# Substitutions in a minibinder against a plant leucine-rich repeat protein

The target was a disease resistance R13L4/SHOC-2-like LRR domain-containing protein from Rosales.

Target sequence: MYQQPCKMRTIALESCENIDESFLSTCISRFKYLRLLKLTNASWELLPSSIVSLKHLRSLDLTANERITALPNSICKLQSLQTLNLCGCVNLEEFPRDMRNLISLRWLELTTKQSSFPENGVGCLTSLRFLSIWECSNLMCLPRDTSYLASLRTVIIGNCKQLDLVIPLRLQKLGIRKVPRMVALPEWFQGATNTLQVLVIEDCENLEALPGWLRSFTSLRRLILNSCPKLLSLPEEMHRLTALTDVWIVDCPDLERRCQRDTGEDWPKISHVPNVYFE

Starting binder sequence: ETKEMRIIVSSDDDMNADDARAVVRELLKLINLTDDPNIDITIVDPDDYDYLFDYLSSYYYYDNSFFGRFLYDYDPFFDDDAKYFIFDVKLR

In silico complex, binder last:
Amino acid sequence: MYQQPCKMRTIALESCENIDESFLSTCISRFKYLRLLKLTNASWELLPSSIVSLKHLRSLDLTANERITALPNSICKLQSLQTLNLCGCVNLEEFPRDMRNLISLRWLELTTKQSSFPENGVGCLTSLRFLSIWECSNLMCLPRDTSYLASLRTVIIGNCKQLDLVIPLRLQKLGIRKVPRMVALPEWFQGATNTLQVLVIEDCENLEALPGWLRSFTSLRRLILNSCPKLLSLPEEMHRLTALTDVWIVDCPDLERRCQRDTGEDWPKISHVPNVYFE
Amino acid sequence: ETKEMRIIVSSDDDMNADDARAVVRELLKLINLTDDPNIDITIVDPDDYDYLFDYLSSYYYYDNSFFGRFLYDYDPFFDDDAKYFIFDVKLR
């Protein structure tokens, strides 16, 4: 009976509260061909620098590790790394200085205590396609220079209480949840008028209106408005959104009333949309 | 009834369920759970979960079906060539 533990490609463990550094060191030394390592709810304070020995690693997921304060700079030598998930790492204080060396990184999900991103950090990830910024309670702004983020198409921002949302990016998909400082959609969205296909806005308690320039989002296919209680009406000229195929208006009481099928004052603005859902 | 841990493993060879169980026991030995008489290790029936993607991706952490349905349209974690095994480790 032959077993080849060194040929393992995936090890994913949930609820890793009782796993210590010695387990991680053993996994690194034994399973050299790992492509995916997922260790959720773990409580190590430090990821060992020996992580660099996992030369084939494509995905590292440390979701909900509340003890990690920093990552070793050696993680930046994982040239095959495509996915890094640090969501729920609520005590992460800084990123490694050589983040730009993650040339294959396409997917980043993060929580951080930082108030802003350093100059040579996340904004330099040239292959990045997907960015999720979640529970970043101190974050006040996103990277100012986005010229290196040429591949970025999807952004998710959620539960970021201090964030003044400014992203001059040509996105295809945008999800925003629980951003209380957002009273109106920021004007920088106009940079995505020709590219944005999916917009999800959820639990934005202070969002008061959708702007008139929404009519210029000619590629928009899906619009989801969920639990936004201060939205009162749809903007004018939404009939110009001819690519729009799906609209959800859920738990938005005033907007639901105005968009009531066939009878609502705002129903003519979306009556051209094939699929309109209120549940 | 409390589930303590779910473990997912895969390999690039013809690993069967017994091989996968042996790997899981080795992992549990490394965390000092193998010798606990109250620990039961069972293979999760494929019919008891909807999508392997949900367990390997972060959208599950958000607990938000709209984000998962419409923003996560590609799974960069999924290795089409790998055979996956899912185990529940439970305290009796």

However plausible, the structures and binding effects described here were computed, not measured.

## The first strand and the helical contacts

In the first round, Lys3Arg/Asp12Ala/Leu30Met/Asp35Pro was predicted to increase affinity, and the variant became the incumbent. Loop residue 12 gave up its salt bridge to target Arg9 but gained a backbone hydrogen bond to target Lys7. In the first helix, Met30 lay against target Phe23 and Thr26, as leucine had, while binder positions 3 and 35 made no lasting contact. Better backbone pairing may have outweighed the lost charge pair, although no substitution was tested alone.

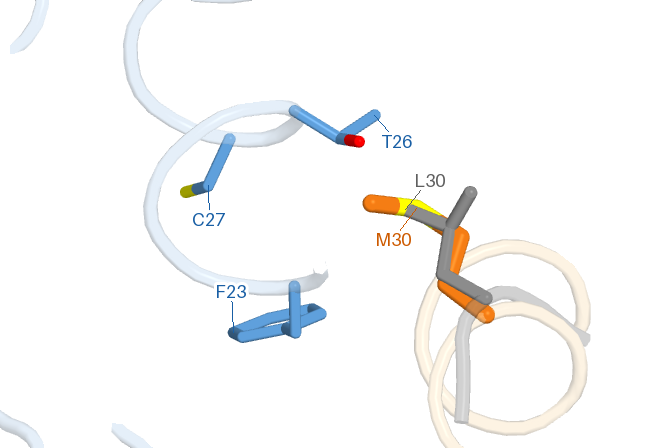
Leu30Met is shown with the old side chain in gray, the new in orange, and target Phe23, Thr26 and Cys27 in blue. The close-ups each come from a single predicted structure, whose polar contacts are dashed; the text counts only contacts that most of the models share.

Asp19Glu/Leu27Ile/Tyr62Glu/Phe70Met, in the second round, likely left modelled complex formation unaffected and was not retained. In the first helix, Glu19 stayed on target Tyr2 and Ile27 additionally reached target Leu13. Loop residue 62 traded aromatic packing and hydrogen bonds for a salt bridge to target Arg177, while Met70 in the third helix preserved contact with target Ile224 and Trp248. Binder Tyr60 took over packing against target Cys87 and Trp134, perhaps compensating for the missing ring.

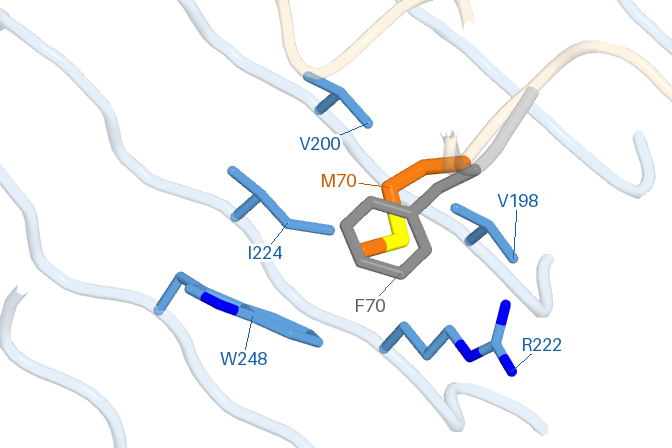
Phe70Met is shown with target Val198, Val200, Arg222, Ile224 and Trp248.

Introduced into the incumbent in the third round, Ala12Arg/Ser65Arg/Pro76Ala/Tyr84Glu produced a large loss in predicted binding and was discarded. Binder Arg12 placed a positive charge beside target Arg9, and Glu84 in the third strand largely lost the tyrosine's packing on target Thr10. Binder Arg65 only grazed the target, and Ala76 met target Trp107. Repulsion was a plausible cause, given that aspartate and alanine had been accommodated at position 12, but it was not isolated.

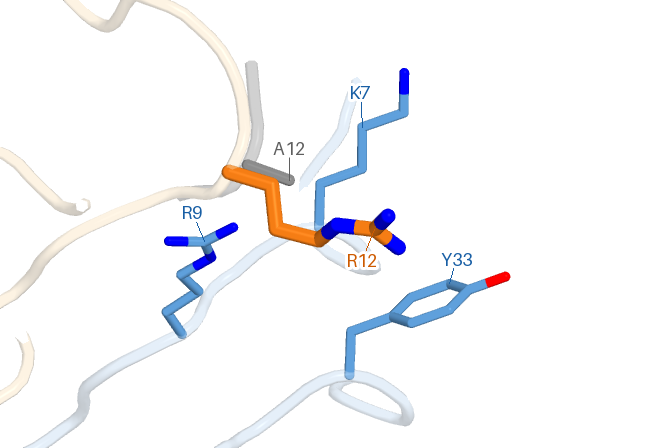
Ala12Arg is shown with target Lys7, Arg9 and Tyr33.

With Ser10Tyr/Phe67Glu/Leu71Lys/Tyr74Ala in the fourth round, affinity was expected to fall sharply, and the incumbent stood. The variant could not be placed reliably on the target, so only the former contacts offered clues. Binder Ser10 had paired with target Arg9 and Thr10, and Tyr74 had rested on target Trp107. In the third helix, Phe67 and Leu71 had covered a patch around target Ile156 and Val200, where burying charged side chains would probably be costly.

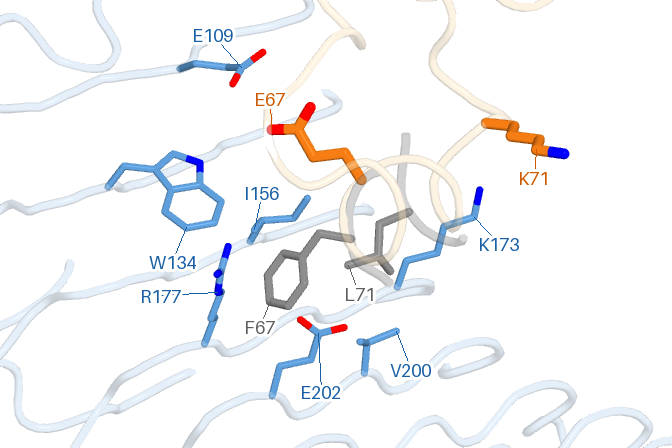
Phe67Glu/Leu71Lys is shown with target residues including Trp134, Ile156, Lys173, Arg177 and Val200.

## The target's amino-terminal region and the binder's loops

The fifth round, Met5Ala/Phe77Leu, left predicted complex formation about the same and was not adopted. Position 5 in the first strand remained in glancing contact, while loop residue 77 lost its packing on target Arg58. Elsewhere, binder Arg3 gained a salt bridge to target Glu17 and binder Ile31 reached target Cys16 and Asn18. Hydrogen bonds lost by binder Ser57 and Ser58 may have offset these gains.

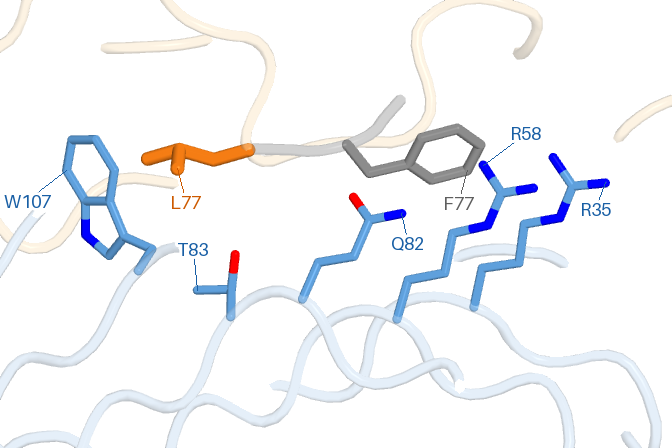
Phe77Leu is shown with target Arg35, Arg58, Gln82, Thr83 and Trp107.

In the sixth round, Met5Ala/Ile31Leu produced a gain in computed binding, giving a new incumbent. Leu31 in the first helix kept the isoleucine's contacts with target Ile19 and Phe23, adding packing on target Cys16 and a backbone hydrogen bond to target Asn18. Binder Ala5 and Ile7 also closed around that cysteine, and Arg3 paired with target Glu17. Leucine, branching farther from the backbone, may have fitted this hydrophobic cluster better. However, several of these contacts had appeared without benefit in the preceding round, where Phe77Leu could have masked a contribution from Met5Ala.

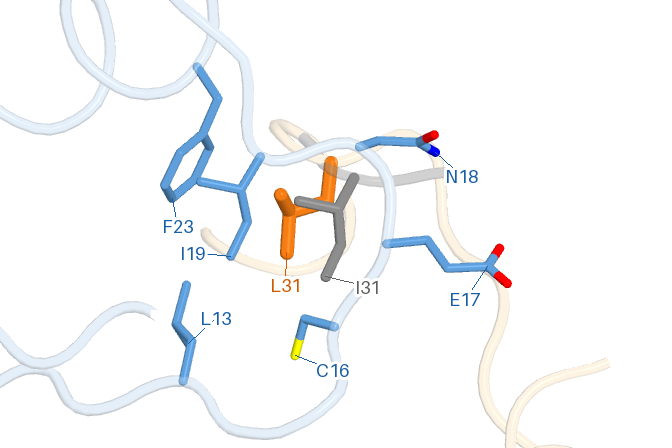
Ile31Leu is shown with target Leu13, Cys16, Glu17, Asn18, Ile19 and Phe23.

With Glu26Phe/Asn32Thr/Ser58Asp/Asp79Gln in the seventh round, affinity was predicted to decrease, and the variant was dropped. Phe26 in the first helix packed against target Arg30 and Phe31, but forfeited the glutamate's salt bridge to that arginine and its hydrogen bond to the target Tyr2 backbone. Among the loop residues, Gln79 lost the salt bridge to target Arg35, Thr32 hydrogen-bonded to target Asn18, and Asp58 found no partner. The new contacts apparently did not repay the lost charge pairs.

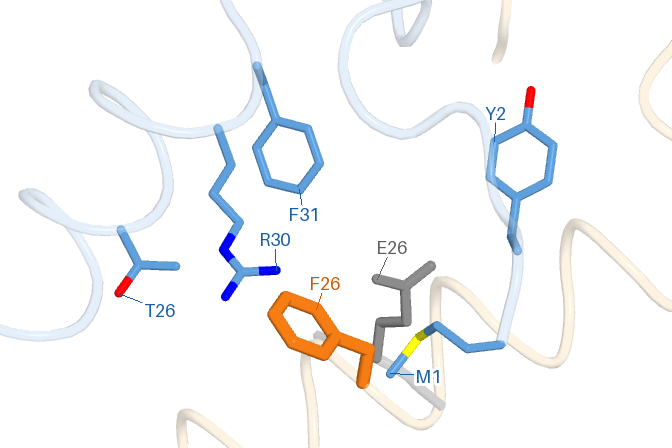
Glu26Phe is shown with target Met1, Tyr2, Thr26, Arg30 and Phe31.

## The concave sheet and the target's helix

Asp13Gly/Ser58Asn/Phe67Ile/Pro76Arg, in the eighth round, likely had no net effect on modelled complex formation and was not kept. Binder Ile67 covered nearly the same surface as phenylalanine, including target Trp134, Ile156 and Val200, suggesting that hydrophobicity mattered more there than aromaticity. In the loops, Asn58 gained hydrogen bonds to target Lys38, Asp61 and Thr63, whereas Gly13 loosened from target Lys7 and Arg76 left target Trp107.

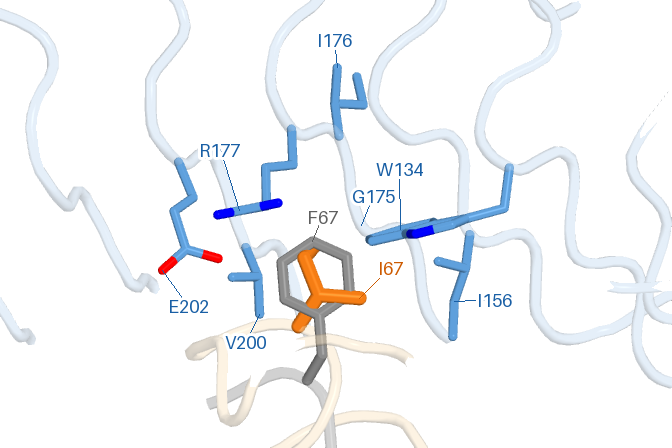
Phe67Ile is shown with target residues including Trp134, Ile156, Arg177, Val200 and Glu202.

Placed in the incumbent in the ninth round, Val23Ala/Met30Arg/Asn64Ile/Tyr72Arg caused a large loss in predicted binding and was rejected. In the first helix, Ala23 largely withdrew from target Tyr2 and Met8, and arginine at position 30 kept target Thr26 but lost target Phe23, Cys27 and Arg30. Loop residue 72 surrendered its packing on target Trp107, Phe130 and Ile156 and its hydrogen bond to target Glu109. Uncovering these separate hydrophobic patches probably outweighed the new contact between binder Ile64 and target Trp134.

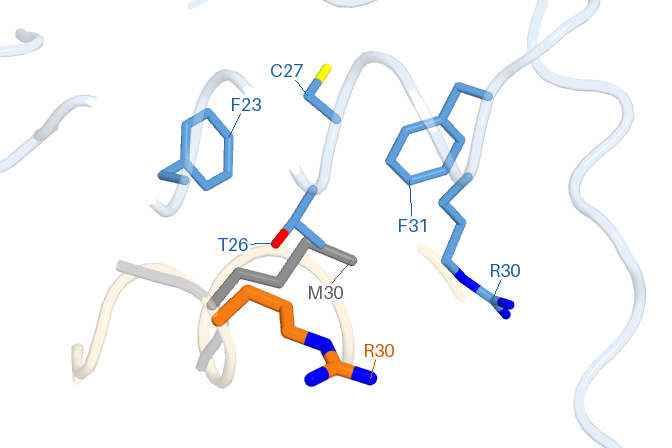
Met30Arg is shown with target Phe23, Thr26, Cys27, Arg30 and Phe31.

With Glu4Gln/Leu31His/Asn32Gln/Asp73Ala in the tenth round, affinity was expected to decrease, so the incumbent remained. Binder His31 retained target Ile19 and Phe23 and hydrogen-bonded to the target Glu17 backbone, but lost target Cys16 and Asn18. Loop residue 73 lost its salt bridge to target Lys173, while binder positions 4 and 32 had been marginal already. Either a polar ring in the hydrophobic cluster or the missing charge could have been responsible.

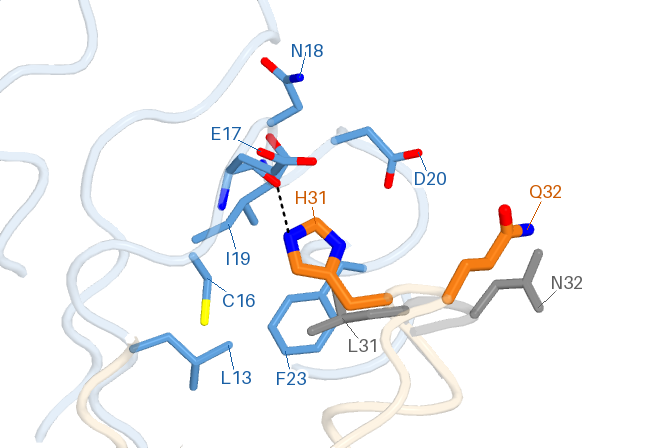
Leu31His/Asn32Gln is shown with target residues including Cys16, Glu17, Asn18, Ile19 and Phe23.

Arg6Leu/Leu31Phe, in the eleventh round, was predicted to disfavor complex formation strongly and was set aside. Leu6 in the first strand preserved backbone pairing with target Glu14. Binder Phe31 touched target Leu13, Ile19 and Phe23 but, like histidine, lost target Cys16 and Asn18. The site therefore seemed to suit leucine's shape better than a rigid ring, although a cost from removing binder Arg6 could not be excluded.

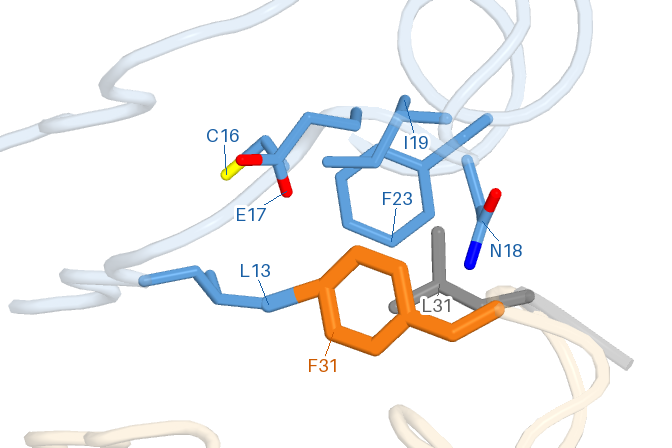
Leu31Phe is shown with target Leu13, Cys16, Glu17, Asn18, Ile19 and Phe23.

## The third helix and the loop before it

In the twelfth round, Asn64Tyr/Phe70Met produced no net change in computed binding and was not carried forward. Loop residue 64, previously free of the target, merely brushed its Arg177. Binder Met70 lost target Arg222 but held target Ile224 and Trp248. As in the second round, a flexible hydrophobic chain appeared able to replace the ring.

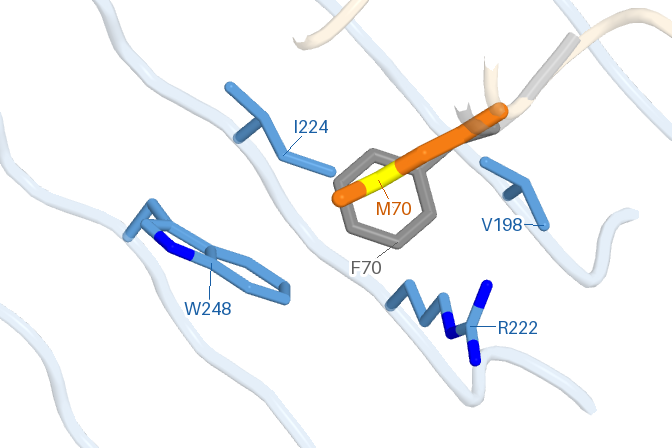
Phe70Met is shown with target Val198, Arg222, Ile224 and Trp248.

With Ala22Ile/Tyr55His/Tyr62Met/Phe66Ile in the thirteenth round, predicted affinity stayed put, as did the incumbent. In the binder's helices, Ile22 added target Met1, His55 remained peripheral, and Ile66 lost target Trp248. Loop residue 62 lost all steady contact, including hydrogen bonds to target Glu109 and Ser132. Neighboring tyrosines may again have compensated, since binder Tyr61 bonded to target Glu109 and binder Tyr60 to target Glu135.

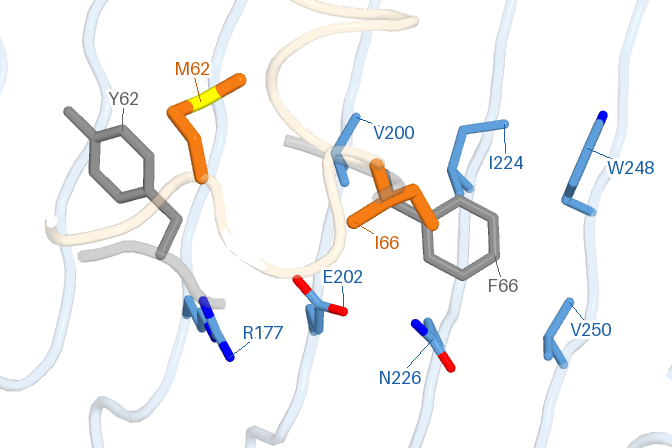
Tyr62Met/Phe66Ile is shown with target residues including Arg177, Ile224, Asn226 and Trp248.

Val9Leu/Asp63Asn/Phe66Asn/Asp79Glu, in the fourteenth round, likely left modelled complex formation unchanged and was not adopted. Binder Asn63 lost the salt bridge to target Arg177, and Asn66 abandoned target Ile224, Asn226 and Trp248. In possible compensation, binder Phe67 shifted onto target Ile224 and Asn226, Leu9 in the first strand added target Ile11, and loop residue Glu79 paired with target Arg58 as well as Arg35.

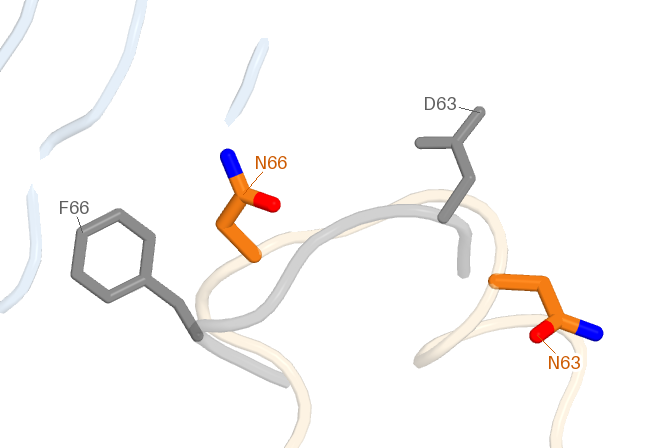
Asp63Asn/Phe66Asn is shown with the old binder laid onto the new pose and no target residue near enough to draw.

## The complete interface

The best design overall came from the sixth round. It carried Lys3Arg/Met5Ala/Asp12Ala/Leu30Met/Ile31Leu/Asp35Pro, had a confidently modelled interface, and was predicted to bind better than the starting design.

Final binder sequence: ETREARIIVSSADDMNADDARAVVRELLKMLNLTPDPNIDITIVDPDDYDYLFDYLSSYYYYDNSFFGRFLYDYDPFFDDDAKYFIFDVKLR

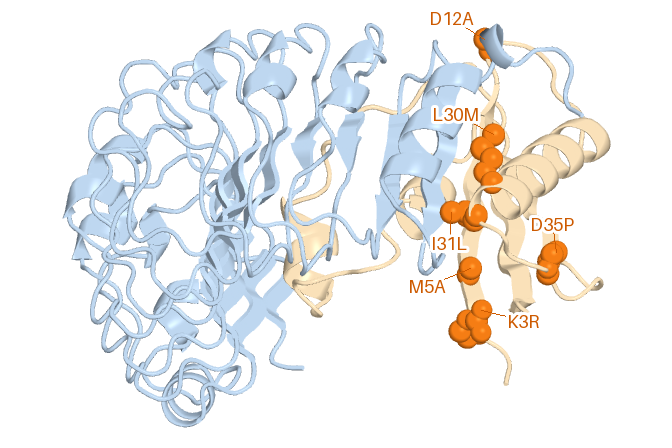
The final complex is shown with the target in pale blue, the binder in pale orange, and side chains that differ from the start as orange spheres.

The predictions favored a binder whose first strand and adjoining loop paired, through the backbone of positions 6, 8, 10 and 12, with the target between Lys7 and Glu14, with small side chains at binder positions 5 and 12. In the first helix they favored aliphatic residues at 23 and 27, with methionine at 30 and leucine at 31 against target Phe23. On the concave sheet they favored hydrophobic binder residues at 67, 70 and 71 and tyrosine at 72. Acidic binder residues at 26, 73 and 79 complemented target Arg30, Lys173 and Arg35, whereas binder positions 62 and 66 tolerated replacement.

Because substitutions always came in groups, the features to avoid remained inferences. The predictions weighed against arginine at binder position 12, rings at 31, removal of the acids at 26, 73 and 79, and charged side chains at 30, 67, 71 or 72.